The target is a bacterial DUF3077 domain-containing protein.

Target sequence: MDVTPNQLFAFAIYEIRQLLAHHLGSDDNSDPAVKAAAHLAYALHNQADVILQDRTFDPQQAIESLNAIDRMLATNFQARFLQSVSHDA

Starting minibinder sequence: LSKEERERRDRKLQLYYLNAVKIVVDIIKGKLPKEVAESIYLIIDLMYIIYDKNDTKEFVRTYYEKKEKYKDSPIKQHALSFADGFVAQN

In silico complex, binder last:
Amino acid sequence: MDVTPNQLFAFAIYEIRQLLAHHLGSDDNSDPAVKAAAHLAYALHNQADVILQDRTFDPQQAIESLNAIDRMLATNFQARFLQSVSHDA
Amino acid sequence: LSKEERERRDRKLQLYYLNAVKIVVDIIKGKLPKEVAESIYLIIDLMYIIYDKNDTKEFVRTYYEKKEKYKDSPIKQHALSFADGFVAQN
């Protein structure tokens, strides 16, 4: 069976999720960075499941995850992505 | 959107997603075992070869180089396994 680019991405983020989930301690739940990492692990798991079940990437789920991380860490990942897509249109 | 335009948008979003993962891991790496953080970086760096450089030959060559370099690291060997199927077809 051919591994599609989406499937390769799903395998990559699933492995990253496993590494985060199995090795991230839970003893500092008040740290915004730890909370962002926990959210990220959850989001990576969901996206990998969608790709492996439906063979499609869900861009809205990914955008919502970036927004949540941005709120936790005061970053601008979502805005930078949206500018990137709009600029190419 | 056409299929090609949708795939290009998705690749850009996937690249930005990997960038966000890298930054979050950078911030928390003091709370992760060093080898775990390094394994996450290894996965991301390999994915950049496909998503940023679009170079399948370099991906495959780098995969084998890293498998040999890290042969004594069970965590890194397992991390590299994400790419086994993709490498086998190329």

All structures and binding effects described here are computed predictions, not measurements.

## Variant 1: L13Y

In the binder's first helix, L13 rests against target F57, P59, A62, I63 and F81. What happens with tyrosine there?

Prediction: L13Y is expected to strengthen binding and becomes the current lead. Tyrosine keeps target F57 and P59 and trades the rest for V85, while binder Y16 gains a hydrogen bond to target D88. The benefit may come partly from how its neighbours settle.

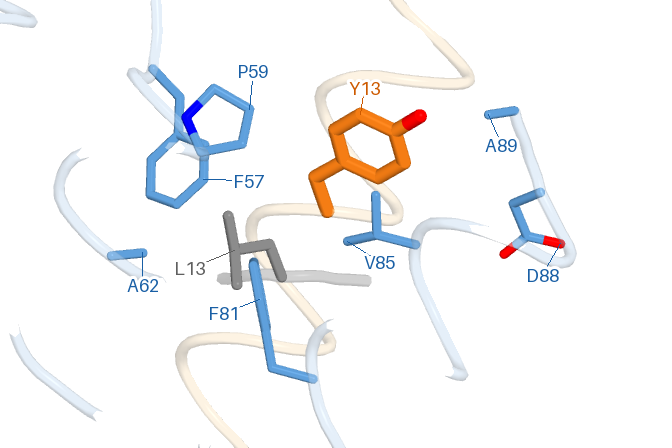
L13Y, with the old side chain in gray, the new one in orange, and target residues including F57, P59 and V85 in blue. Here and below, any dashes link polar atoms that lie close in one sampled model; only those that persist from model to model count as bonds in the text.

## Variant 2: D10E

Binder D10, in helix 1, only grazes target T56. Does a longer acidic side chain change anything?

Prediction: Computed affinity stays about level, and the current lead is kept. Glutamate hydrogen-bonds to target T56 and the backbone of F57, but the cost of ordering a more flexible side chain may cancel that gain.

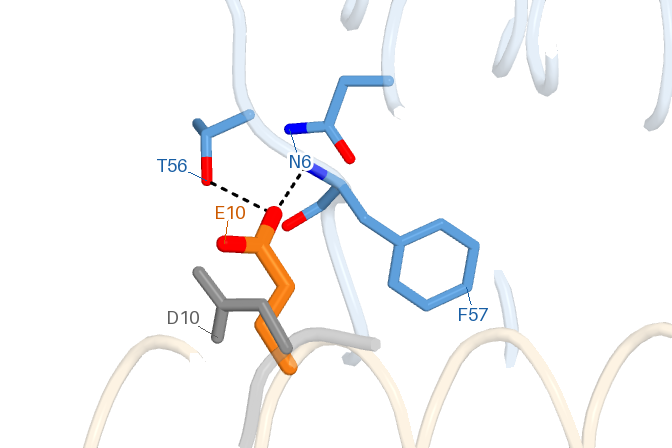
D10E beside target N6, T56 and F57.

## Variant 3: I44R

Binder I44, in helix 2, lies against target I16. How does arginine fare here?

Prediction: Predicted affinity decreases, so I44 stays. Arginine finds no lasting partner on the target, probably because its charge is poorly accommodated beside a hydrophobic residue.

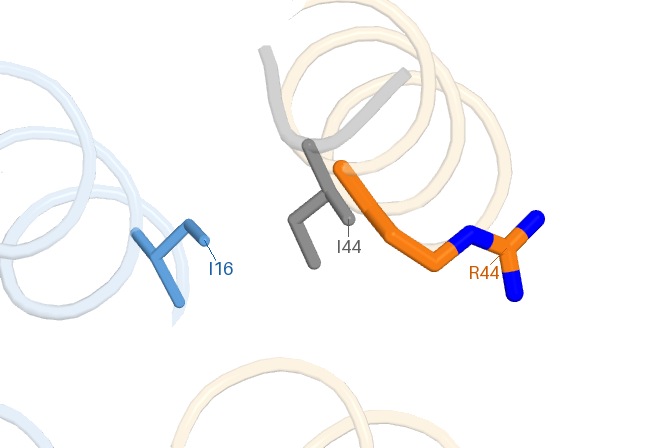
I44R beside target I16.

## Variant 4: Y51V

Y51, in binder helix 2, touches target F9 and hydrogen-bonds to the backbone of target P5. What follows from shrinking it to valine?

Prediction: This variant is expected to be a stronger binder, making L13Y+Y51V the current lead. Valine gives up the hydrogen bond but still meets target F9, and binder D10 gains a hydrogen bond to target N6. A compact side chain may let this region seat more comfortably.

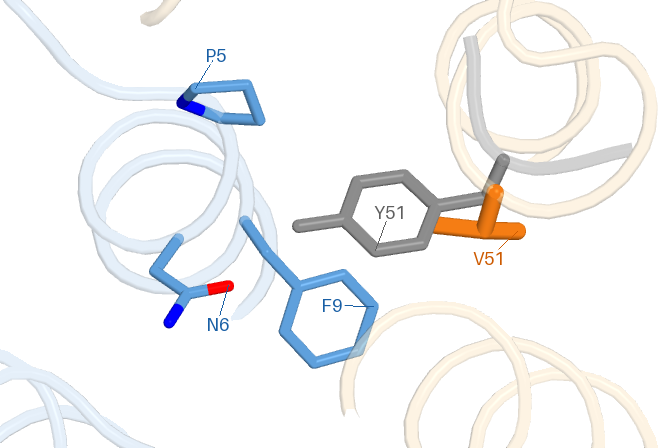
Y51V with target P5, N6 and F9.

## Variant 5: H78R

Binder H78, in helix 4, makes only glancing contact with target E15. What does a positive charge do opposite this acid?

Prediction: Modelled binding is essentially unchanged, and H78 is retained. Arginine forms a salt bridge with target E15, which may only repay the cost of drawing both charges out of water.

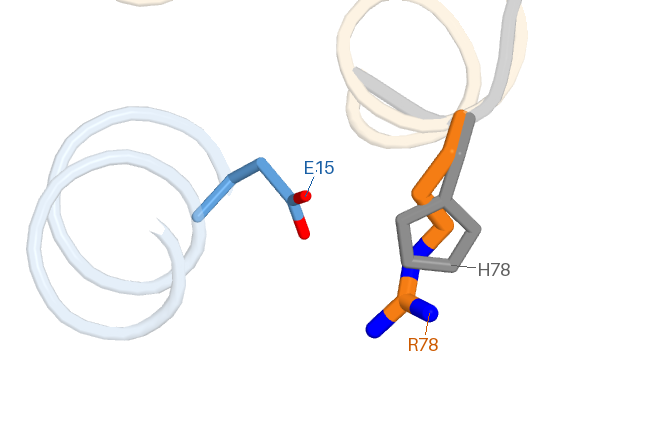
H78R beside target E15.

## Variant 6: I50L

I50, in binder helix 2, sits just within reach of target P5 and L8. Does its isomer leucine behave differently?

Prediction: Predicted affinity holds steady, so the current lead stands. Leucine merely brushes target L8, suggesting that this position is too peripheral for branching to matter.

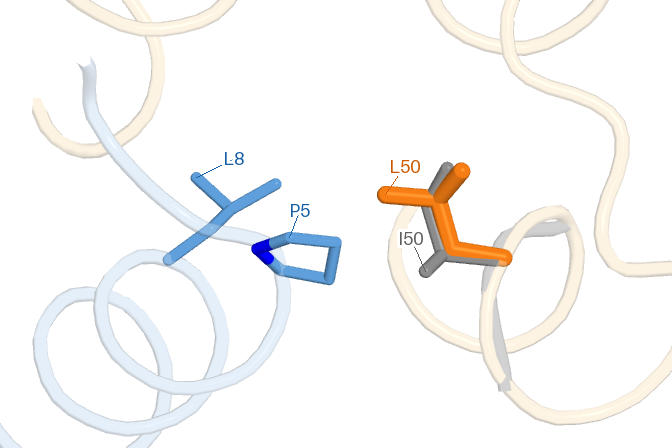
I50L with target P5 and L8.

## Variant 7: M47F

Binder M47, in helix 2, nestles against target L8, F9 and A12. How is an aromatic ring received?

Prediction: M47F is expected to bind about as well as the current lead and is not adopted. The ring keeps target L8 and F9 but loses A12, and binder V51 parts from target F9. New contacts, including a hydrogen bond from binder R11 to target N6, may compensate.

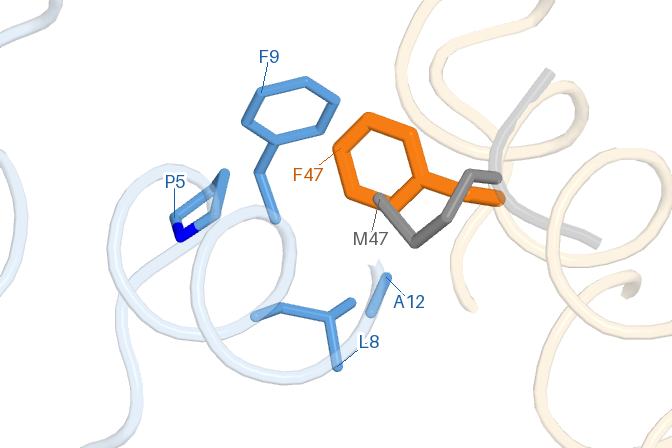
M47F with target P5, L8, F9 and A12.

## Variant 8: Q89V

In binder helix 4, Q89 touches target D2 and V3 and hydrogen-bonds to the latter's backbone. What is the effect of valine?

Prediction: Little changes in computed affinity, and Q89 remains. Valine only skims target M1 and V3, while binder F86 picks up target T4 and P5. The lost hydrogen bond seems either minor or offset.

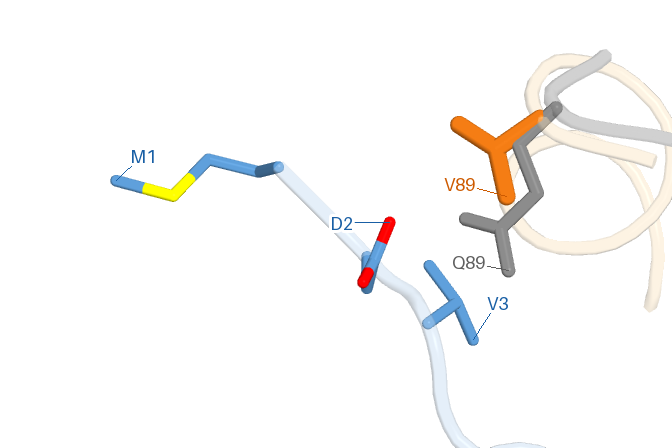
Q89V near target M1, D2 and V3.

## Variant 9: F59K

F59 reaches from binder helix 3 to target L8. What happens when lysine takes its place?

Prediction: The substitution is predicted to weaken binding and is dropped. Lysine makes no stable target contact, and the hydrogen bond from binder D10 to target N6 disappears. The ring probably provides a nonpolar cover for target L8 that lysine cannot.

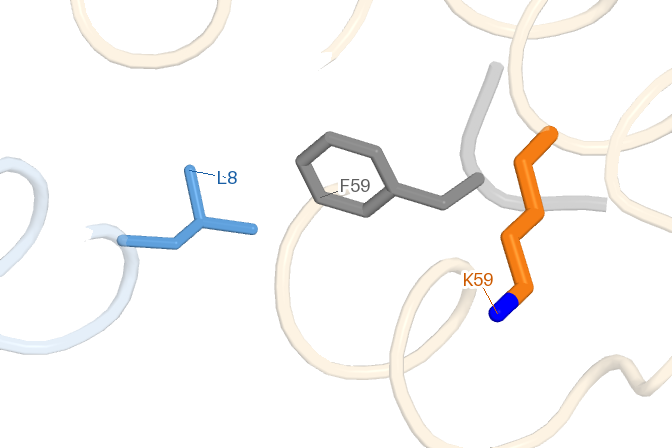
F59K beside target L8.

## Variant 10: D10L

In the current lead, D10 of binder helix 1 hydrogen-bonds to target N6 and T56. How does leucine, similar in shape but nonpolar, compare?

Prediction: Predicted affinity decreases sharply, so D10 stays. Leucine lies against target N6, T56 and F57, but its side chain cannot form hydrogen bonds. Since glutamate is tolerated in an earlier lead, the position appears to need a polar group.

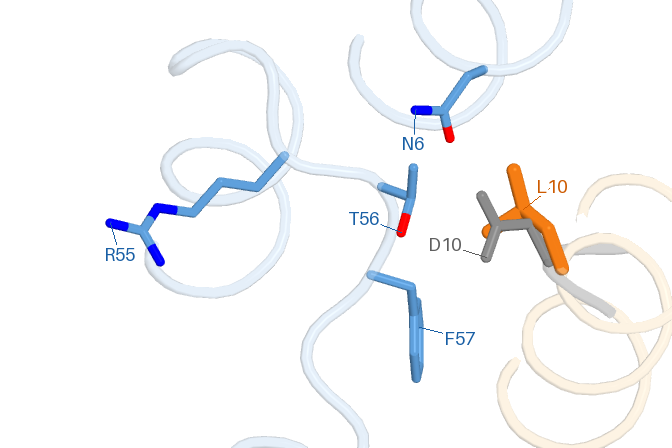
D10L with target N6, R55, T56 and F57.

## Variant 11: F59N

Binder F59, the helix 3 contact with target L8, now becomes asparagine. What does a small, uncharged polar residue do?

Prediction: F59N is expected to be a much weaker binder and is set aside. Like lysine, it loses target L8 and the bond between binder D10 and target N6. This points to missing hydrophobic bulk more than to charge, and lysine's longer carbon chain may explain its smaller penalty.

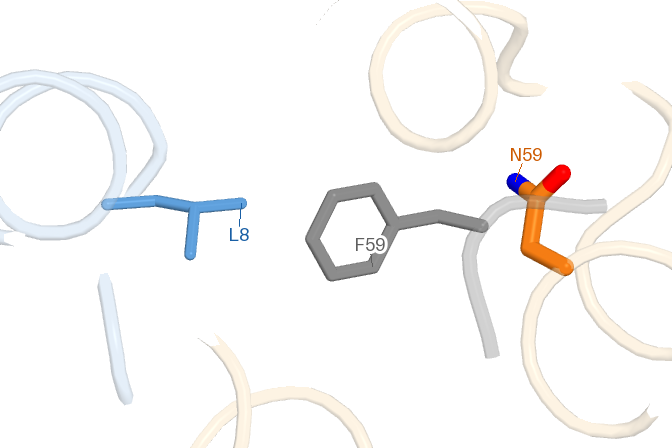
F59N beside target L8.

## Variant 12: V36I

V36, in binder helix 2, meets target L19 and H23. Does an extra carbon matter?

Prediction: No real shift in binding is predicted, and V36 is kept. Isoleucine touches the same residues, so valine probably covers this patch already.

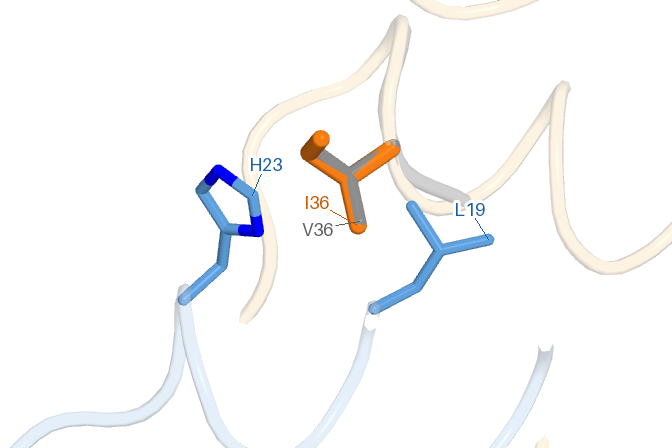
V36I with target L19 and H23.

## Variant 13: Y16I

Y16, in binder helix 1, lies along target F81, S84 and V85. What comes of exchanging its ring for isoleucine?

Prediction: Binding is predicted to weaken, so tyrosine stays. Isoleucine keeps target F81 and S84 but not V85, and binder A20, V24 and I27 lose target L66, I69 and F77, respectively. The broad ring may help seat this whole stretch of helix.

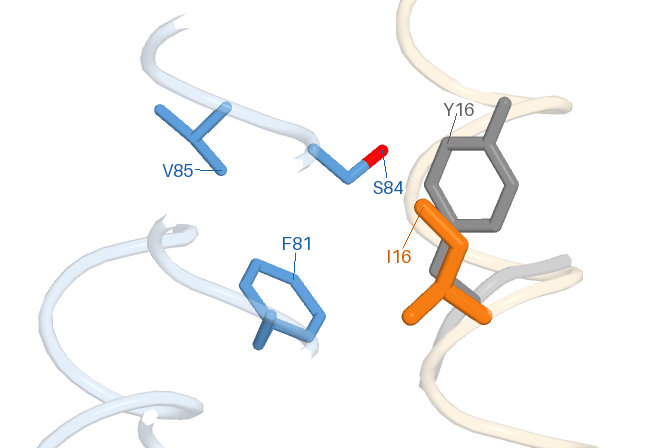
Y16I with target F81, S84 and V85.

## Variant 14: M47W

Binder M47 still contacts target L8, F9 and A12 from helix 2. How does tryptophan fare there?

Prediction: Computed affinity falls steeply, and the substitution is discarded. Tryptophan touches target P5, L8 and F9, while binder L18 and V51 both lose target F9. Phenylalanine spares the L18 contact, so the larger double ring probably exceeds the available room.

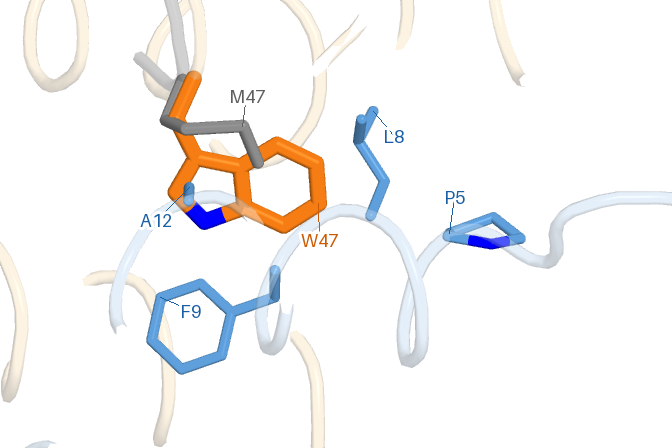
M47W with target P5, L8, F9 and A12.

## Variant 15: I28V

I28, in binder helix 1, leans on target A33 and A37. What does trimming it to valine do?

Prediction: The variant is expected to bind much like the current lead, which is retained. Valine still reaches both alanines, so the extra carbon appears dispensable.

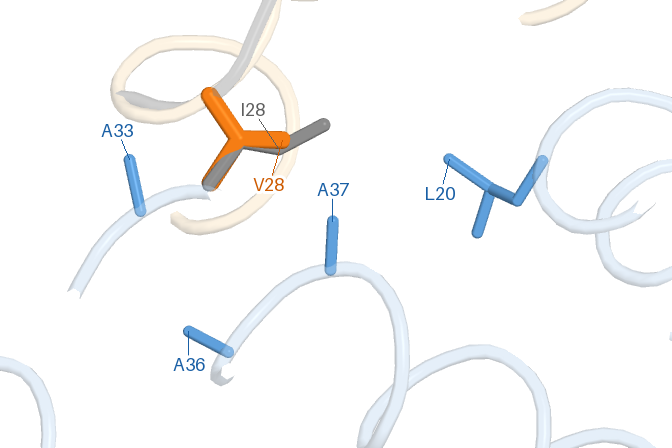
I28V with target L20, A33, A36 and A37.

## Variant 16: I23G

Binder I23, in helix 1, sits against target F77. What happens when glycine removes the side chain?

Prediction: Predicted affinity increases, and L13Y+I23G+Y51V becomes the current lead. Glycine hardly reaches target F77, while binder R9 gains a hydrogen bond to target T56 and binder V21 meets target L44. The helix may settle differently, but glycine usually destabilizes helices, and the contacts do not fully explain the result.

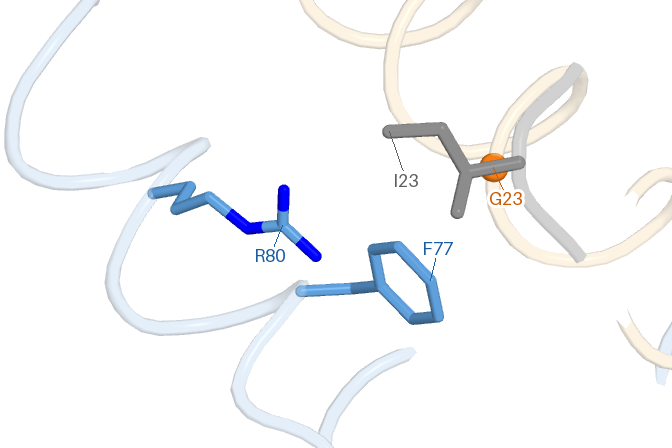
I23G with target F77 and R80.

## Variant 17: Y13R

Y13, in binder helix 1, touches target F57, P59 and V85. How does arginine compare?

Prediction: Modelled affinity is about the same, so Y13 remains. Arginine keeps target F57 and P59 but loses V85, and binder R9 loses its bond to target T56. Arginine's long stem may stand in for the ring, suggesting that reach matters more than aromaticity.

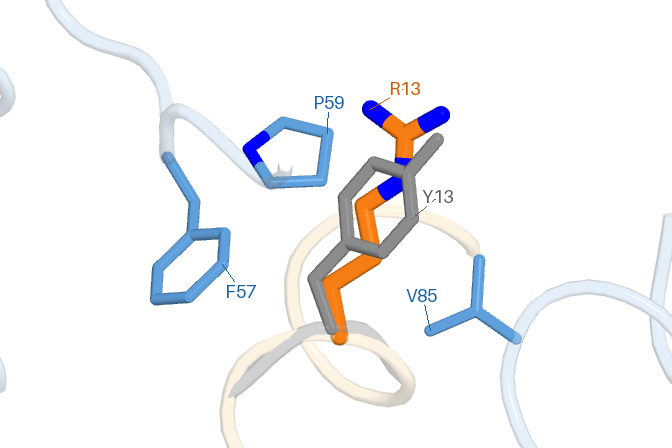
Y13R with target F57, P59 and V85.

## What the predictions favor

The best design overall is L13Y+I23G+Y51V. It is predicted to bind far more strongly than the start, with a confidently modelled interface.

Final sequence: LSKEERERRDRKYQLYYLNAVKGVVDIIKGKLPKEVAESIYLIIDLMYIIVDKNDTKEFVRTYYEKKEKYKDSPIKQHALSFADGFVAQN

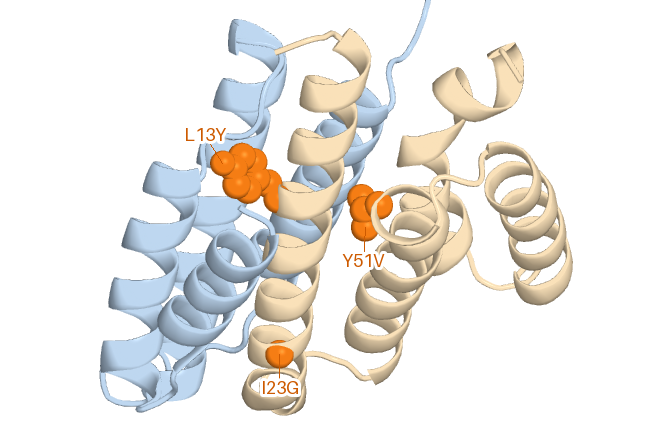
The final complex, with the target in pale blue, the binder in pale orange and the substituted positions as orange spheres.

The predictions favor a broad hydrophobic face, built mainly from binder helices 1 and 2. Target I16 suits a nonpolar partner such as binder I44. The patch around target L8, F9 and A12 prefers hydrophobic bulk at binder position 59, methionine or phenylalanine at 47, and compact valine over tyrosine at 51.

Along binder helix 1, the models favor an acidic hydrogen-bonding residue at 10, facing target N6 and T56, and a long side chain at 13, over target F57 and P59. Tyrosine at 16 suits target F81, S84 and V85, while glycine outperforms isoleucine at 23, for uncertain reasons.

They argue against arginine at binder position 44, polar residues at 59, leucine at 10, isoleucine at 16 and tryptophan at 47. Conservative swaps at 28, 36 and 50, a salt bridge from 78 and valine at 89 leave predicted affinity about level, so gaining or losing a single polar contact is an unreliable guide on its own.